A phenylalanine in a surface loop lends its aromatic ring to the binding site on this target, a YbaK/aminoacyl-tRNA synthetase-associated domain-containing protein from Streptomyces. The binder is a 79-residue miniprotein. All structures and binding changes described here are computed predictions, not experimental observations.

Target sequence: MRGHPASEAAKCIVLRVKVDRRTTRHVLAVVPGDRRVDLAAVRALFAARYAGFSDPETAERLARAAPGTVLPFSFDPGLELVADPDVVARPRLYFNAARLDRSLLISGADYERLAKPRIERIAAPAPG

Starting binder: ESDFDVISLTIESDSEEAAMAIIDALMDYLGSTKTIKEDLEIVITVKYKKTGKVRNYKLTLRKDKDGNIEDATLKEIDN

Structure prediction before any mutation:
Amino acid sequence: MRGHPASEAAKCIVLRVKVDRRTTRHVLAVVPGDRRVDLAAVRALFAARYAGFSDPETAERLARAAPGTVLPFSFDPGLELVADPDVVARPRLYFNAARLDRSLLISGADYERLAKPRIERIAAPAPG
Amino acid sequence: ESDFDVISLTIESDSEEAAMAIIDALMDYLGSTKTIKEDLEIVITVKYKKTGKVRNYKLTLRKDKDGNIEDATLKEIDN
């Protein structure tokens, strides 16, 4: 049993951002686990035509350029790391790497110093 | 006294293989693209969920004058 509240959880999601007909970027979005990615905010952030979730095969390929499952670190220079400010503001963060049944605990401040993500408001308000 | 930035993290895992994979990924991440302003010490606690065992590691990164990482040492430490 983990003993960590869901409110300490964060999740990592690979996004596909089509800026224009010639430019597609991939983003590793890190948001609080009880929140959705605000795809409209991501699209606006990149002045893009489209922002959405990467298909599973592409997400696995980009994440597998680094060892292991999707961690809150971008191991591929083509995968831009963007974290919501509510993630880095947390005194305790919990990331669950479900594919390998492992988790990482770190403070938001230490995560920011270690991973140096771009900080942008990309999480939607909590549902309900 | 030292000029380290100190970072603390905990890995919870069912297996040593999975825990070491996270540590290796972290070392690859830091070594591949980063410059650092200060030497960096990462204290890593690994908790094995099934046994309750705890192992502690210290990853020390030292920079050159341009901030490139010139030395990385991972060592198990005992509390």

The binder's first strand pairs with the target strand containing Ser103 and Leu105, while its first helix lies against the target's Phe73 and Phe75. Each mutant is built on and compared with the working design, the best so far. Substitutions are always in the binder.

## Mutant 1: E12Q/A18L/I22R

Glu12, on the first strand, hydrogen-bonds to target His4 and Ser103. On the helix, Ala18 grazes target Arg102 and Ile22 rests against it. The mutant is a poorer predicted binder. Gln12 keeps Ser103 but loses His4, Leu18 finds no steady partner, and Arg22 only brushes the target. A positive charge beside Arg102 may be unfavorable, though its effect is not isolated.

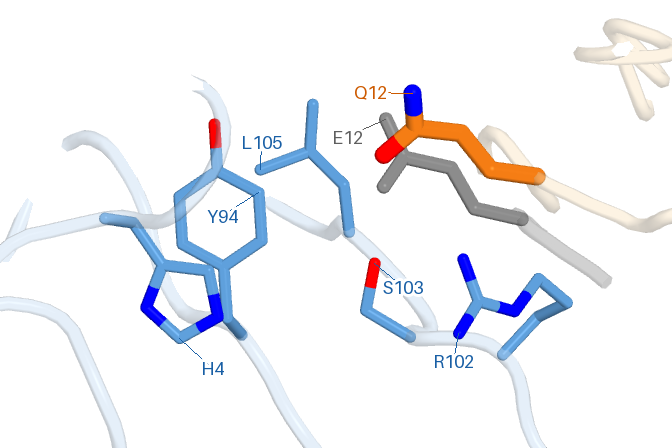
E12Q near target His4, Ser103 and Leu105, with the old side chain gray, the new one orange and target residues blue. Throughout, dashed lines are the polar contacts of just the one model drawn; a bond that most other predictions lack is treated as absent in the text.

## Mutant 2: I7F/T10Y/D14H

Ile7 lies against target Asp110, Arg113 and Leu114, Thr10 pairs its backbone with target Leu105, and loop residue Asp14 touches target Asp101. Predicted affinity is lower. The new residues keep these contacts and even add to them, but Glu12 loses its side-chain hydrogen bonds. The contacts offer no clear explanation.

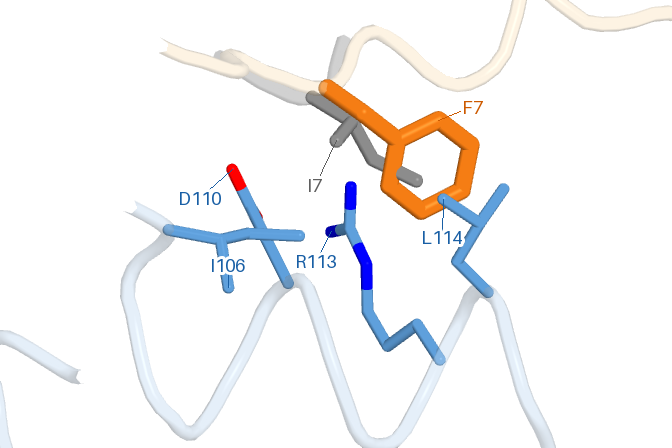
I7F beside target Asp110, Arg113 and Leu114.

## Mutant 3: D14K

This substitution reverses the charge of Asp14, next to target Asp101. Predicted binding is essentially unchanged. Lys14 makes a backbone hydrogen bond with Asp101 but no salt bridge, which may be why the opposite charge brings no benefit.

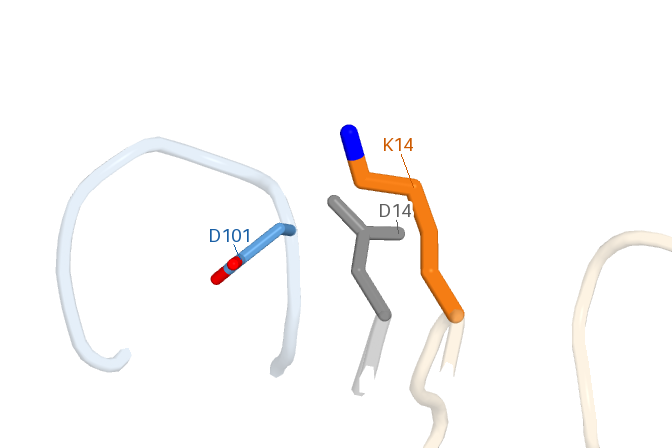
D14K beside target Asp101.

## Mutant 4: L9K

Leu9 reaches from the first strand to target Leu104 and Ile106. The mutant is predicted to bind far more weakly, and it cannot be placed reliably on the target. Burying a charge among these hydrocarbon side chains would probably cost too much lost hydration.

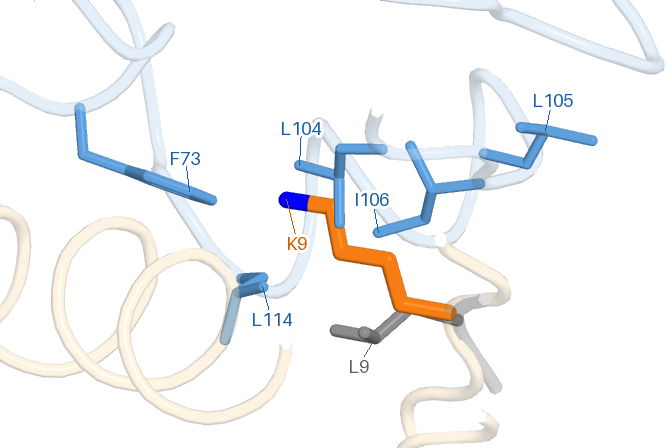
L9K, overlaid on the earlier design's pose, near target Phe73, Leu104 and Ile106.

## Mutant 5: T35K

Thr35, in a loop after the helix, hydrogen-bonds through its backbone to target Lys116. The substitution is predicted to boost binding greatly. Lys35 lies along Lys116 and hydrogen-bonds to the target backbone at Ala115 and Lys116. The binder's Ile36 also reaches Lys116, and its Tyr29 gains a bond to the backbone of target Leu114. Lysine's length probably lets it reach backbone carbonyls despite the like charge nearby. This mutant becomes the working design.

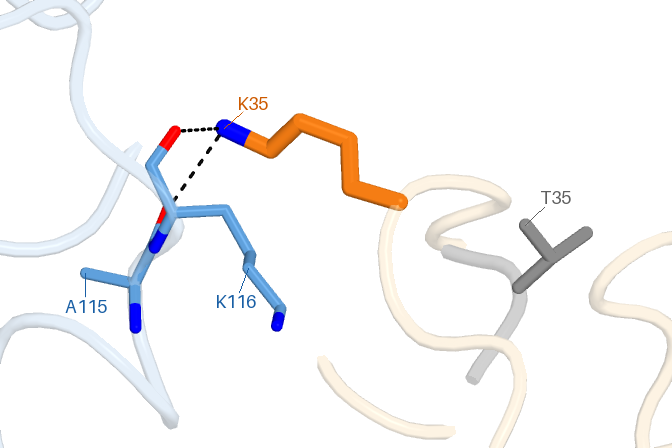
T35K near target Ala115 and Lys116, with the old binder overlaid on the new pose.

## Mutant 6: S13L/L30E/E38D

All three original residues make only glancing contact: Ser13 with target Asp101 and Arg102, Leu30 with target Leu114, and Glu38 with target Lys116. Predicted affinity is much lower. Leu13 settles against Arg102, but Glu30 and Asp38 have no lasting partners, and the binder's Leu26 and Ile36 lose contacts. A charge at position 30 may disturb the nonpolar packing around Leu114.

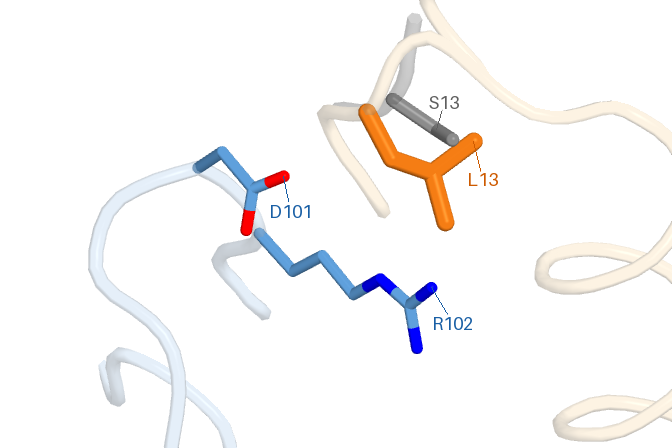
S13L beside target Asp101 and Arg102.

## Mutant 7: A18L

Ala18, which skims target Arg102, is now replaced on its own. The mutant is predicted to bind about as well as the working design. Leu18 touches target Asp101 while the binder's Ala25 loses target Phe75, perhaps an even trade. This hints that the other substitutions caused the loss in mutant 1.

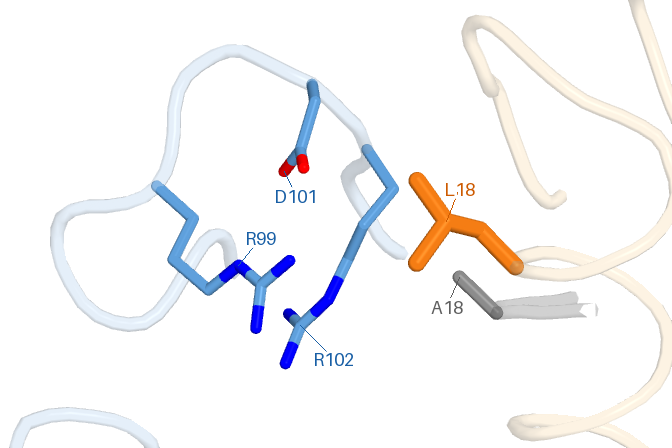
A18L near target Arg99, Asp101 and Arg102.

## Mutant 8: A25L

Ala25 faces target Phe75 from the helix. Predicted affinity holds steady. Leu25 keeps Phe75 and also reaches target Leu71, so there seems to be room for a larger side chain, though filling it is not enough by itself.

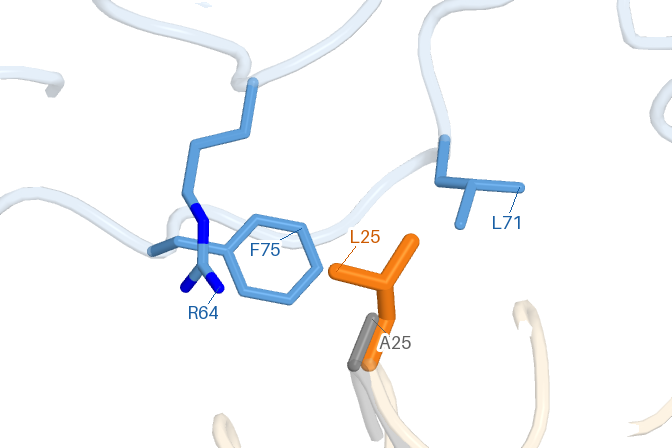
A25L near target Arg64, Leu71 and Phe75.

## Mutant 9: Y29H/K35L/I42E

Tyr29 rests on target Ser74 and Phe75 and hydrogen-bonds to the backbone of target Leu114 and Ala115. Lys35 bonds to the same stretch, and Ile42, on the second strand, grazes Leu114. This is a far poorer predicted binder, with no dependable bound arrangement. Histidine lacks tyrosine's reach, leucine has no side-chain donor, and glutamate brings charge to a nonpolar spot. Any of these could contribute.

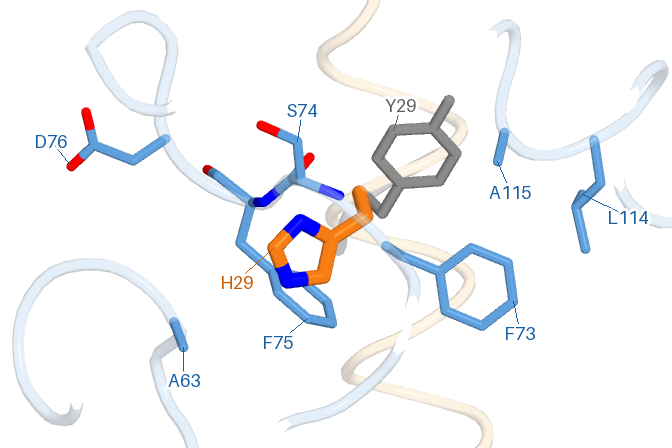
Y29H, overlaid on the earlier design's pose, near target Phe75, Leu114 and Ala115.

## Mutant 10: D5Y/T10F/I11F

Asp5 brushes target Arg113, Thr10 pairs with target Leu105, and Ile11 lightly touches target Ser103 and Leu104. Together the substitutions are predicted to diminish binding sharply. Yet the rings contact Arg113, Leu105 and Leu104, respectively. The binder's Asp14 now sits close to the like-charged target Asp101, and the added bulk may strain the strand, but the contacts explain little of so large a loss.

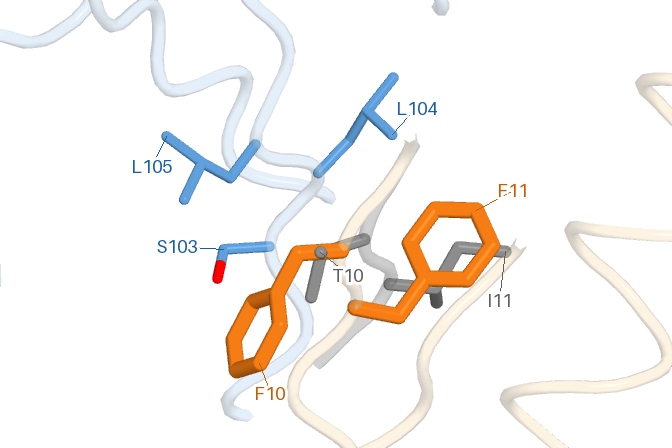
T10F and I11F along target Ser103, Leu104 and Leu105.

## Mutant 11: I22L/A25L/D28E

Along the helix, Ile22 touches target Arg102, Ala25 touches target Phe75, and Asp28 has no steady partner. The mutant is predicted to bind more tightly. Leu22 adds target Leu71 and Ala97, Leu25 also reaches Leu71, and the longer Glu28 forms a salt bridge with target Arg64. The binder's Glu17 gains one with target Arg99, although it also nears target Asp101. Since A25L alone was neutral, the gain probably needs at least one of the other substitutions. All three enter the working design.

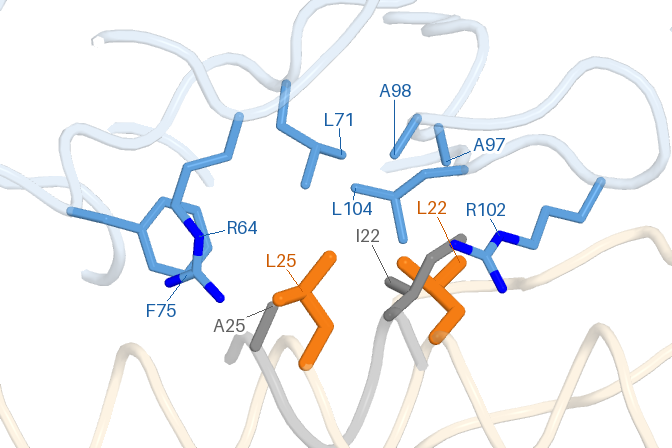
I22L and A25L near target Leu71, Phe75, Ala97 and Arg102.

## Mutant 12: I11L/E38I/L40Q

Ile11 skims target Ser103 and Leu104, Glu38 now forms a salt bridge with target Lys116, and Leu40 grazes target Arg113 and Leu114. Predicted affinity is far lower. Leu11 only brushes Ser103, Ile38 and Gln40 make no stable contact, and the binder's Glu17 parts from target Arg99. Losing these charge pairs is a plausible cause, as is disturbed packing within the binder.

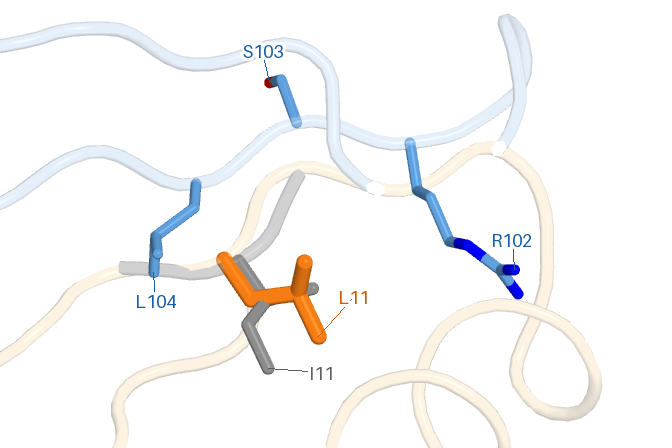
I11L near target Arg102, Ser103 and Leu104.

## Mutant 13: L30K

Leu30, on the helix, has only a slight contact with target Leu114. Lysine here is predicted to weaken binding. It has no steady partner, and farther along the helix Glu17 and Ala18 lose their bonds to target Arg99 and Arg102. Both charges tried here accompany losses, suggesting that leucine helps seat the helix.

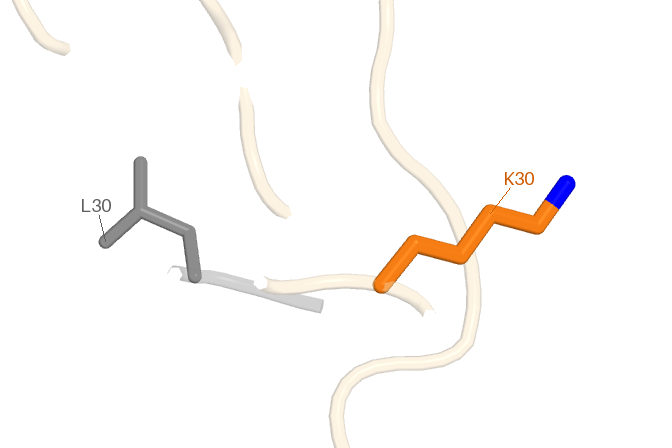
L30K, with the old binder overlaid on the new pose and no target residue close enough to draw.

## Mutant 14: D14K/A21E/L26I

Asp14 pairs its backbone with target Asp101, Ala21 skims target Arg99 and Arg102, and Leu26 leans on target Phe73. The mutant is neither a better nor a poorer predicted binder. Lys14 keeps the backbone bond and Glu21 forms salt bridges with both arginines, but Ile26 draws back from Phe73. The lost packing may offset the new charge pairs.

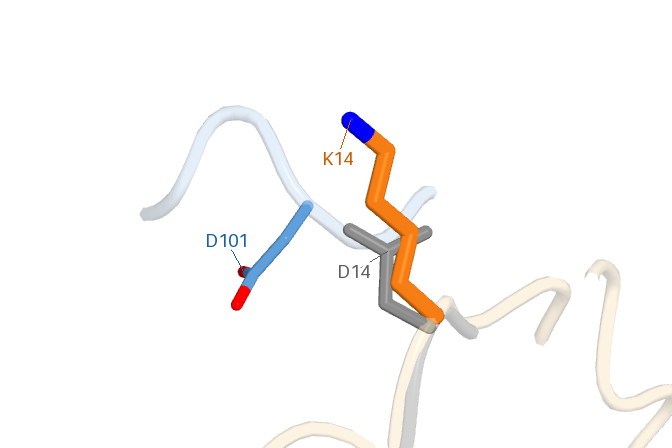
D14K next to target Asp101.

## Mutant 15: I7Y/L9F/I11N

These strand residues face target Asp110, Arg113 and Leu114 (Ile7), target Leu104 and Ile106 (Leu9) and, loosely, target Ser103 and Leu104 (Ile11). The mutant is predicted to bind much more weakly. The binder shifts, none of the new residues holds a contact, and its Ser8 loses a bond to Asp110. Bulky rings and a polar amide probably fit poorly where aliphatic side chains sat.

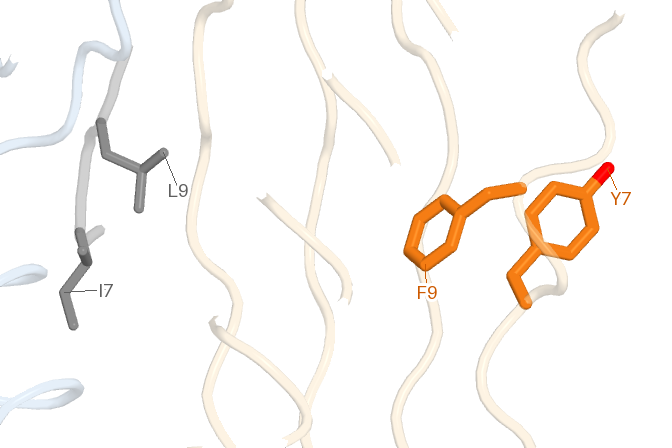
L9F and I7Y, with the old binder overlaid on the new pose and no target residue close enough to draw.

## Mutant 16: L25I

Leu25 spans target Leu71 and Phe75. Isoleucine leaves predicted affinity about where it was. It keeps Phe75 and gives up Leu71, again suggesting that reaching Leu71 from this position matters little.

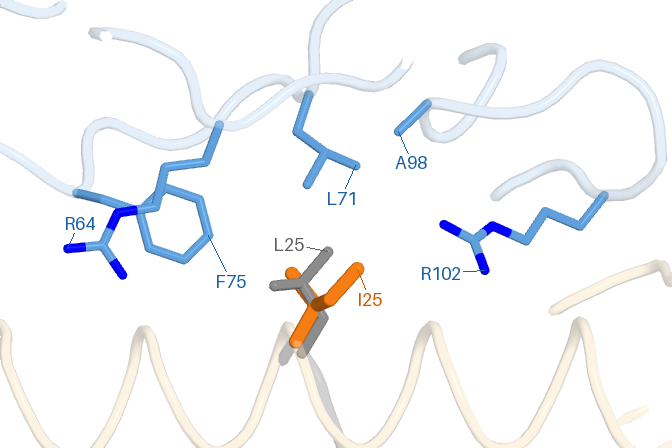
L25I near target Leu71 and Phe75.

## Mutant 17: I7Q/E12V/E17Q

Ile7 contacts target Asp110, Arg113 and Leu114, Glu12 pairs its backbone with target Ser103, and Glu17 forms a salt bridge with target Arg99. The result is a much poorer predicted binder. Val12 preserves the pairing, but Gln7 loses Arg113 and Gln17 loses its target contacts. Weaker nonpolar packing and the missing salt bridge may both contribute.

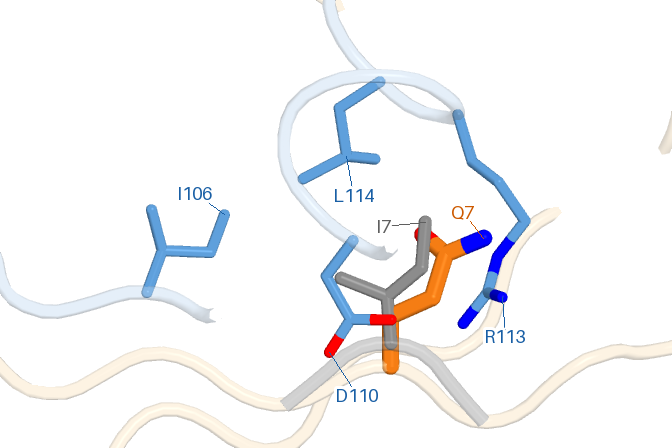
I7Q beside target Asp110, Arg113 and Leu114.

## The resulting design

The best design is mutant 11, carrying I22L/A25L/D28E/T35K. It is predicted to bind far more tightly than the starting binder, and its interface is modelled with confidence.

Final binder: ESDFDVISLTIESDSEEAAMALIDLLMEYLGSTKKIKEDLEIVITVKYKKTGKVRNYKLTLRKDKDGNIEDATLKEIDN

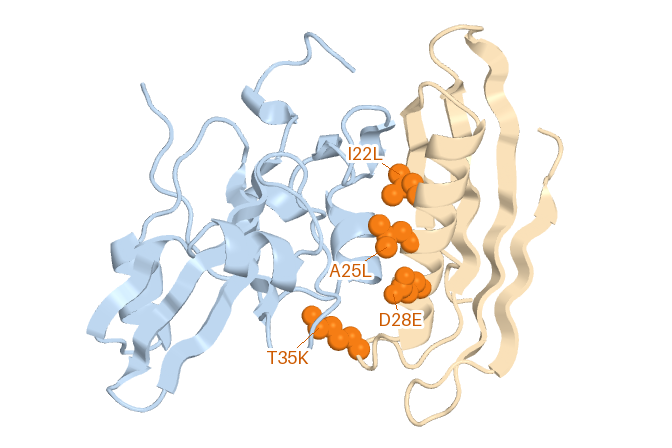
The final complex, with the target pale blue, the binder pale orange and side chains that differ from the start as orange spheres.

The predictions favor a binder strand that pairs with target Ser103 and Leu105 and carries aliphatic side chains, especially Leu9 against target Leu104 and Ile106, and probably Ile7 and Ile11. On the helix, they favor Leu22 and Leu26 against the patch around target Leu71 and Phe73, Tyr29 between target Phe75 and the Leu114–Ala115 backbone, and a nonpolar residue at position 30. Lys35, beside target Ala115 and Lys116, gives the clearest single gain. The binder's Glu17, Glu28 and Glu38 complement target Arg99, Arg64 and Lys116, though their individual contributions are untested. Binder positions 14, 18 and 25 tolerate some change.

The predictions argue against lysine at position 9 or 30 and, less certainly, against loading the first strand with aromatic rings or removing the acids that meet the target's basic residues. Extra contacts alone often leave predicted affinity no higher.